The surface that this minibinder covers on the ECF RNA polymerase sigma factor SigW, from Bacteroidota, is mostly helical, with a hydrophobic stretch near the C-terminus and charged side chains nearby. The 88-residue binder meets it mainly through its first two helices. All structures and outcomes here are computed predictions, not measurements, and real binding may differ.

Target sequence: MIYQEDRPTALSVKENFDSIYINNFSRLFLFAKEYVLFDEEAENIVQDIFLMLWEKREALRVDVSLTAYLFTLVKNKCIDFLRHQMVEQMYSENVKHEYNEELNVKLFALESFDHNFSSEEDIETLLRNAIDKLPERCRLIFIKSRIEGKKYKEIAEELNLSVNTVEGQISIALKKLREELKDYLPLLLFLFIC

Starting binder, the first running best: MSEEELKRRKQRILLELLKEYVQEILEKLPDMSPKEAKRILKIFIRMLEVAIKILKSSGDSEDSEEIIEELEELIDELEAYLEAVKSQ

The two are predicted to dock like this:
């Protein structure tokens, strides 16, 4: 208890607002920009989210999943914008088929992000937790290969296995990790790669 | 290990999982109508294009360039499938 109080894992939004804004605005804007049609609208979406954060700053605490929470908020605002645009096209006398198809593809892509993160979820542990759920042999081989950087032949020699067995266990590990993380994978791509 | 090295290895794991996910989708394409296949392919291509744009704009490292190249190769594969579906 005292140890955790001396090393808090959550940040006060009120005390860290400027840093949160500076560190996240550009990435969120670039994401929104690719789904909404106009830079002004993308900027408005991201600014509205930071306004909401400012308004909730006294009560809201952010842990290591801040970027995932903000990304989820931006994603949902982009969905709302695209749905509104689709409704406006339904009432337009000059319906543009190619524009409506583009809206549908963008909307479906955003809706395929199945998980909505809250400010209390720890996204940084998702990959670690998924690895921990692997069967013991599978996990050991995966860690030696992907975390420790050992070659398959080296692992095979250490564990008295064939190289084909090591390769097979890695394939199983990747499949199990994909199944465990499938609902988060597009989001994890943006958070950890981008 | 350092936080930067751990981040890089997590990035490689996630890229690997993404490639597996794309391969699973490609295996399911023959079971779909051409309209559905085109839609799904366009969605994944769009996601990868967005990721590349963000990577290019957020500052460059040698690691980012390698990731961008791999994402571009994945886009090329998806576009080849999309072109094949359009010719049906």
């Amino acid at each position: 208890m005292i140890y955790q109080e001396d090393r808090p894992t959550a940040l006060s939004v009120k005390e860290n607002f400027d840093s949160i804004y500076i560190n996240n605005f550009s990435r969120l804007f670039l994401f929104a920009k690719e789904y909404v049609l106009f830079d002004e609208e993308a900027e408005n979406i991201v600014q509205d989210i930071f306004l909401m954060l400012w308004e909730k700053r006294e009560a809201l605490r952010v842990d290591v999943s801040l970027t995932a929470y903000l990304f989820t908020l931006v994603k949902n605002k982009c969905i709302d914008f695209l749905r509104h645009q689709m409704v406006e096209q339904m009432y337009s006398e000059n319906v543009k088929h190619e524009y409506n198809e583009e809206l549908n593809v963008k909307l479906f892509a955003l809706e395929s992000f199945d998980h909505n993160f809250s400010s209390e979820e720890d996204i940084e542990t998702l990959l670690r937790n998924a690895i921990d759920k692997l069967p013991e042999r599978c996990r050991l081989i995966f860690i030696k290969s992907r975390i420790e950087g050992k070659k398959y032949k080296e692992i095979a020699e250490e564990l008295n296995l064939s190289v084909n067995t090591v390769e097979g266990q890695i394939s199983i590990a990747l499949k199990k990790l994909r199944e465990e993380l499938k609902d988060y994978l597009p989001l994890l791509l943006f958070l950890f790669i981008c | 290990m350092s936080e930067e090295e751990l981040k890089r290895r997590k990035q490689r794991i996630l890229l690997e999982l993404l490639k597996e996910y794309v391969q699973e989708i490609l295996e399911k394409l023959p079971d779909m109508s051409p309209k559905e296949a085109k839609r799904i392919l366009k969605i994944f291509i769009r996601m990868l294009e967005v990721a590349i744009k963000i990577l290019k704009s957020s500052g460059d490292s040698e690691d980012s360039e390698e990731i961008i190249e791999e994402l571009e190769e994945l886009i090329d594969e998806l576009e080849a499938y999309l072109e094949a579906v359009k010719s049906q």

## Trial 1: R9->H + L15->G + E20->H

This variant's predicted grip on the target is far looser than before. In binder helix 1, H9 keeps arginine's hydrogen bond to the target's I147 backbone, while position 20 retains target R178 but loses L174. Binder L15 only grazes the target, so any cost of glycine may come from a less stable helix.

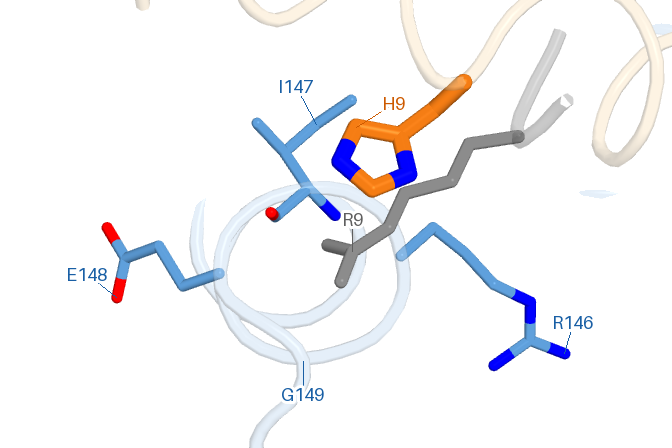
R9->H near target I147, with the old side chain gray, the new one orange and target residues blue. In every panel, a dashed line is a polar contact in that particular model; some don't hold up in repeat predictions, and the text doesn't count them.

## Trial 2: Q11->Y + Y21->R

For predicted binding, this pair is highly detrimental. Binder Y11 reaches target L189, F192 and I193 but lacks glutamine's hydrogen bond to the F192 backbone. Further along helix 1, Y21 rests against target R178 and L185, whereas arginine hardly meets R178, perhaps because like charges repel.

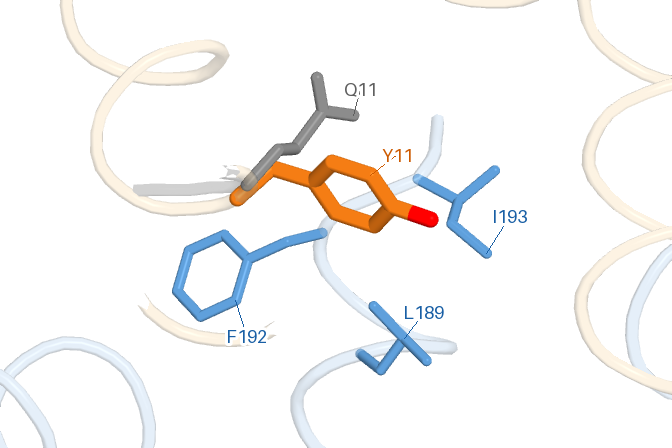
Q11->Y beside target L189, F192 and I193.

## Trial 3: R9->Y + L18->V + Y21->F

Swap in these mutations and the design is expected to bind more weakly. Binder V18 meets target L189, and F21 keeps tyrosine's partners while adding target K182. Binder Y9 still touches target I147 but loses the backbone hydrogen bond, one plausible cost.

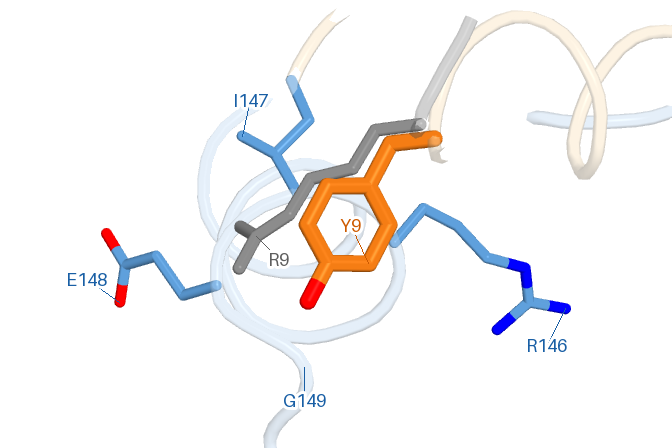
R9->Y beside target R146, I147 and E148.

## Trial 4: R46->L + V50->T

Predicted affinity increases over the running best. In binder helix 2, R46 forms a salt bridge with target E34 but sits near the positive K106. Leucine gives up the bridge and lies against target Y35 and K106, possibly relieving repulsion. Binder position 50 keeps target E34 and trades Y35 for F31. Both mutations are carried forward.

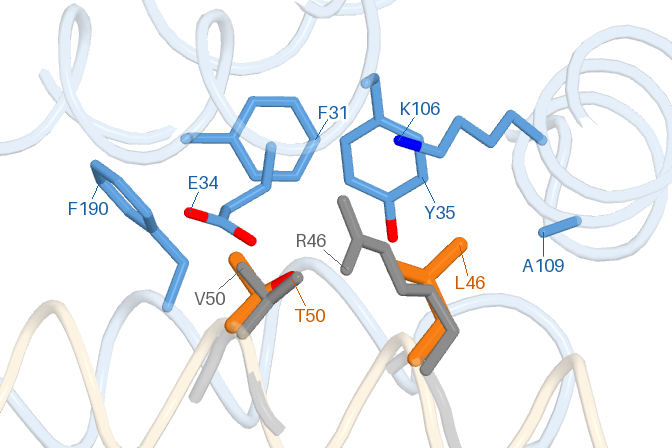
R46->L + V50->T among target F31, E34, Y35 and K106.

## Trial 5: I13->L + E16->V

The modelled hold on the target becomes much looser. Binder I13 and E16 both engage target R146, through packing and a salt bridge respectively. Their replacements keep only target F142 and L174, suggesting that releasing R146 is costly.

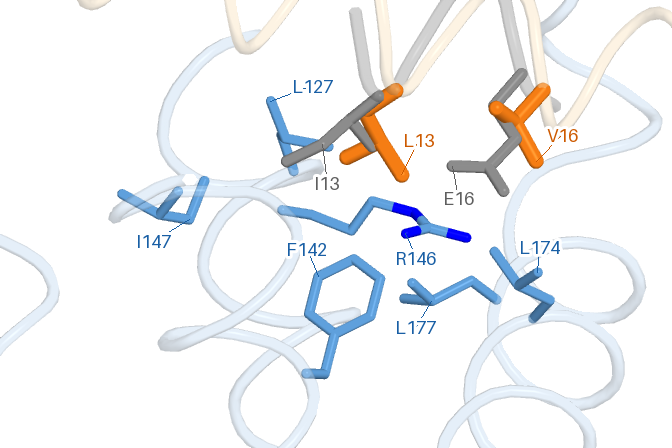
I13->L + E16->V near target F142, R146 and L174.

## Trial 6: K7->R + I43->V + I54->M

As far as computed binding goes, this set is roughly neutral, and it is not kept. Binder position 7 loses its hydrogen bond to the target's C194 backbone, while V43 preserves contact with target F108 and A109. Binder position 54 keeps target F190 but exchanges R27, F31 and I193 for F71 and C194. Gains and losses may cancel.

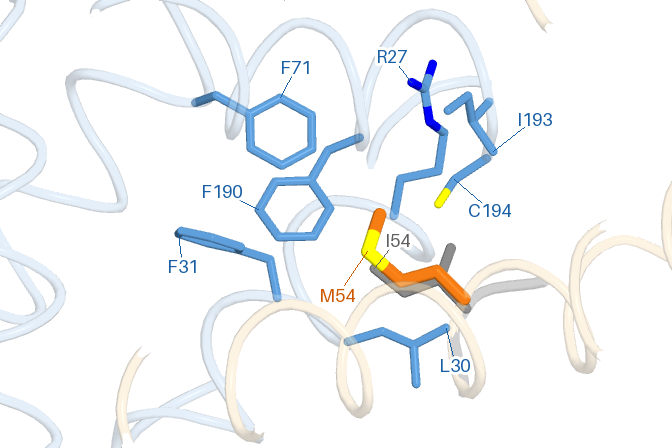
I54->M among target F31, F71, F190 and C194.

## Trial 7: K10->M + L17->V + M47->Q

With these swapped in, the design ends up a stronger predicted binder. Binder M10 gives up lysine's salt bridge to target E124, but its flexible nonpolar chain adds target R128 and F192 to L127. Binder position 17 shifts from target L174 to L181. Binder Q47 sheds several of methionine's hydrophobic contacts and hydrogen bonds to target S112. None can be credited alone, and all three are carried forward.

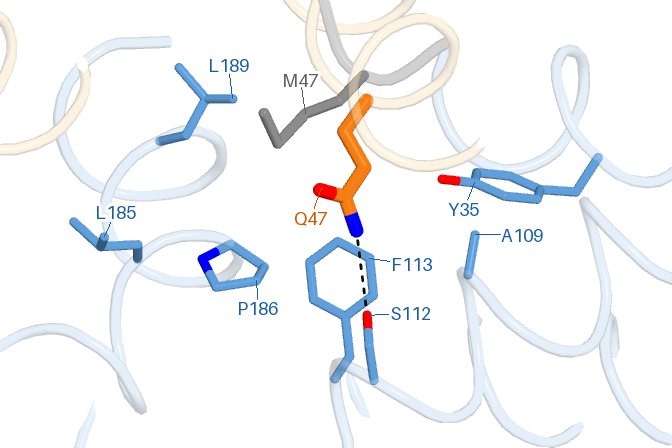
M47->Q near target S112, F113 and P186.

## Trial 8: R9->I + Q11->F + A51->M

Computed affinity falls sharply relative to the running best. Binder F11 and M51 add hydrophobic contact around target I193, but positions 9 and 11 lose their hydrogen bonds to the target backbone at I147 and F192. Extra nonpolar contact apparently does not replace those polar anchors.

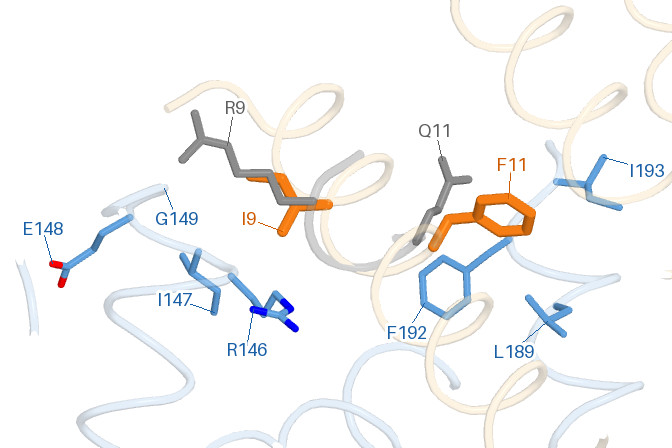
Q11->F and R9->I with target I147, F192 and I193.

## Trial 9: Q47->T + T50->I

The predicted grip is about as tight as before, so the running best stands. Binder position 47 loses its hydrogen bond to target S112, and position 50 trades target F31 for Y35. Both new side chains touch target F190, so hydrophobic packing may offset the missing bond.

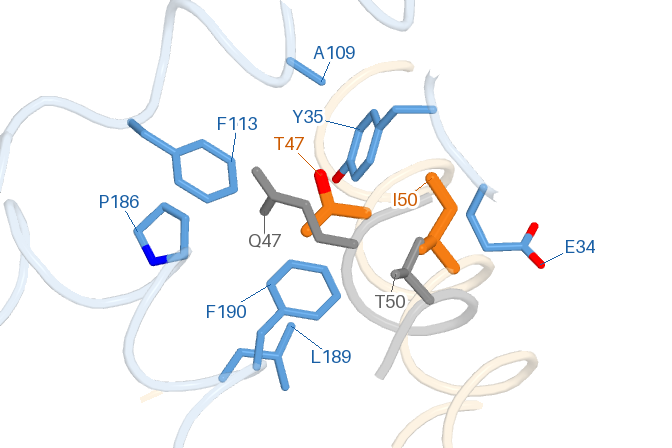
Q47->T + T50->I near target E34, Y35 and F190.

## Trial 10: E16->D + L46->Q

For binding the target, this pair is predicted to be detrimental. Binder D16 keeps the salt bridge to target R146, but the shorter chain no longer lies against it. Binder Q46 keeps target Y35 and loses K106. Reduced packing at either site could be responsible.

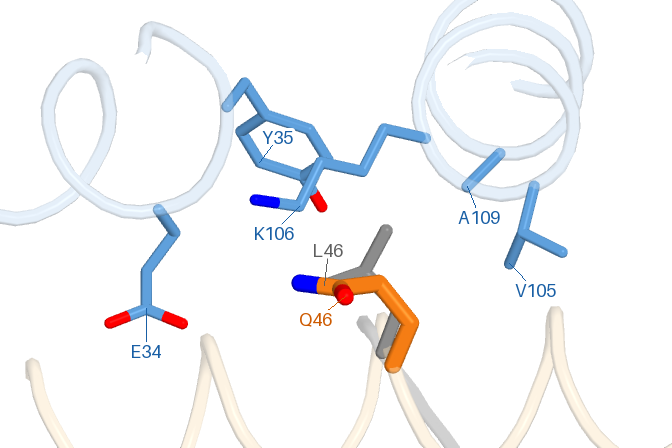
L46->Q beside target Y35 and K106.

## Trial 11: E20->W + Y21->F

Make these substitutions and modelled binding ends up far weaker. Binder position 20 leaves target R178 for S171, and its negative charge disappears from beside that arginine. Binder F21, lacking the hydroxyl, loses target K182. This basic patch may prefer acidic or polar partners.

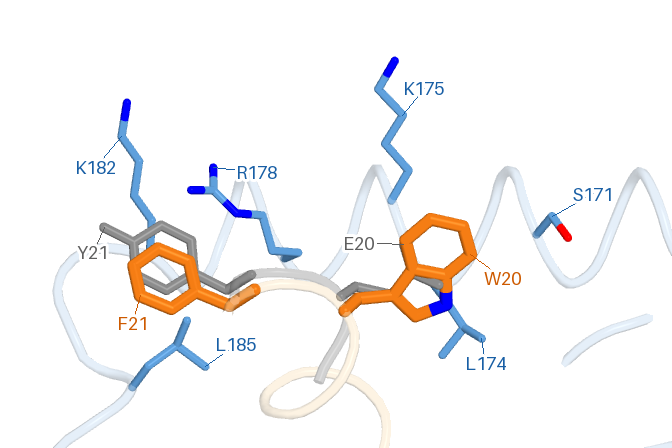
E20->W + Y21->F near target S171, R178 and K182.

## Trial 12: E16->Q + V17->A + L55->D

Against the running best, expected affinity drops steeply. Binder Q16 loses the salt bridge to target R146, and the small A17 touches target L185 instead of L177, R178 and L181. Binder D55 loses target C194 and brings a charge near hydrophobic I193. Each change could contribute.

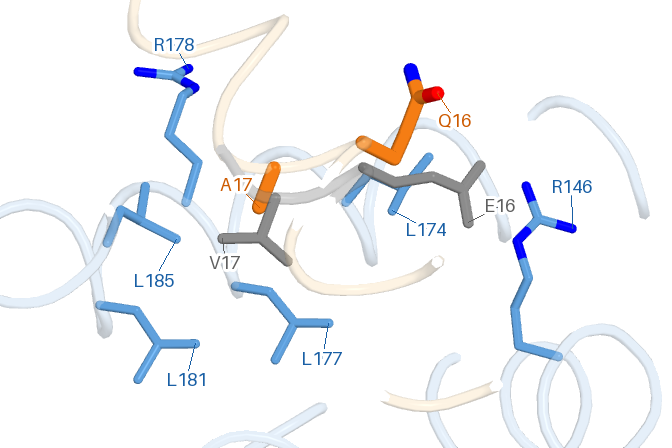
V17->A and E16->Q among target R146, L177, L181 and L185.

## Trial 13: R9->V + I13->Y

This variant's computed grip is looser than before. Binder V9 cannot donate arginine's hydrogen bond to target I147. The larger Y13 leaves target R146 and hydrogen bonds to the backbone of L177 and R178, while binder V17 loses target L177. The new bonds seem not to cover the losses.

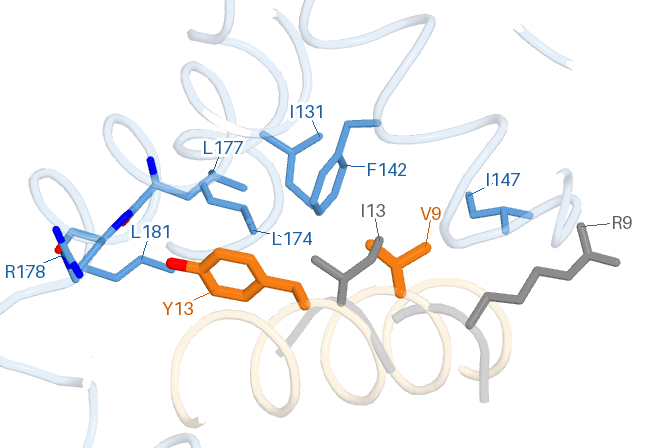
R9->V + I13->Y near target F142, I147, L177 and R178.

## Trial 14: I13->T + L18->F

In terms of modelled binding, these mutations are harmful. Binder F18 reaches target L185 and L189, where leucine only skims L189. The smaller, polar T13 keeps target F142 but loses R146, as did the other replacements of I13. That shared loss may matter, although position 13 never changes alone.

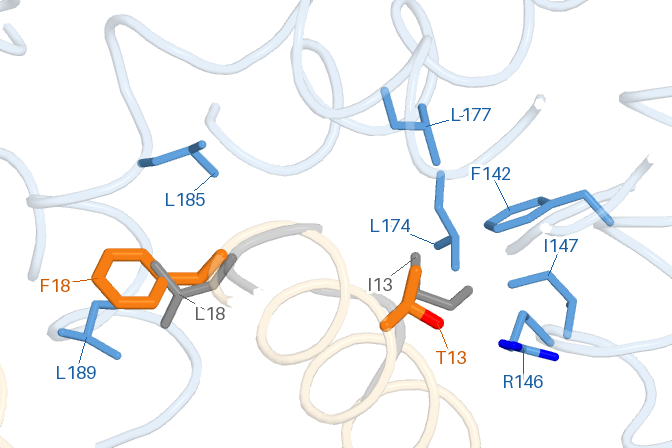
I13->T + L18->F with target F142, R146, L185 and L189.

## Trial 15: L18->I + L48->F

Swap in this pair and the design is predicted to bind more strongly. The original leucines, in binder helices 1 and 2, only brush target L189. Both replacements settle against it, suggesting a closer hydrophobic fit, and binder M10 gains target I131. Both mutations are kept.

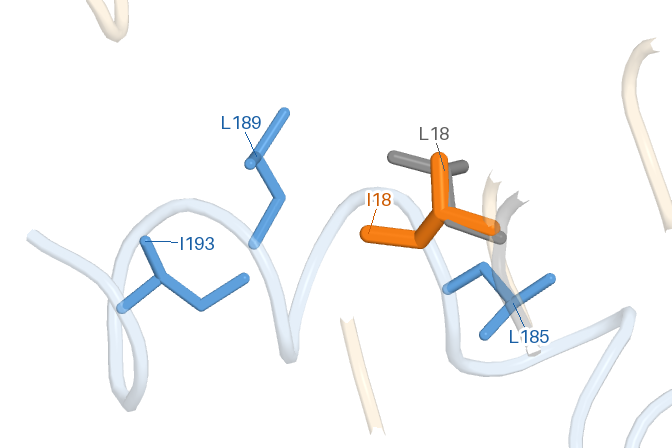
L18->I beside target L185, L189 and I193.

## What the predictions favor

The best design overall carries K10->M + L17->V + L18->I + R46->L + M47->Q + L48->F + V50->T. It is predicted to bind far better than the start, with a confidently modelled interface.

Final binder: MSEEELKRRMQRILLEVIKEYVQEILEKLPDMSPKEAKRILKIFILQFETAIKILKSSGDSEDSEEIIEELEELIDELEAYLEAVKSQ

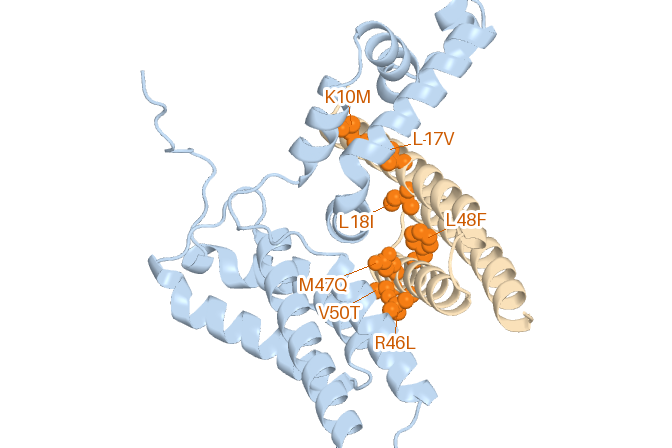
The final complex, with the target pale blue, the binder pale orange and side chains that differ from the start as orange spheres.

Because mutations always come in groups, preferences at single positions are inferences. On binder helix 1, the predictions favor polar anchors: R9 and Q11 donating hydrogen bonds to the target backbone, E16 pairing with target R146 with I13 alongside, and E20, Y21 and E24 around target R178. Between them, nonpolar M10, L14, V17 and I18 cover the target's hydrophobic surface.

On binder helix 2, they favor a nonpolar L46 beside target K106, an aromatic F48 against target L189, and hydrophobic side chains at 54 and 55 near the target's C-terminus. Binder positions 43, 47, 50 and 54 appear to tolerate some variation.

The changes to avoid are trading helix 1's polar anchors for hydrophobic bulk, reshaping I13, putting glycine within a helix, and placing a charge beside a like charge or against the target's hydrophobic C-terminal stretch.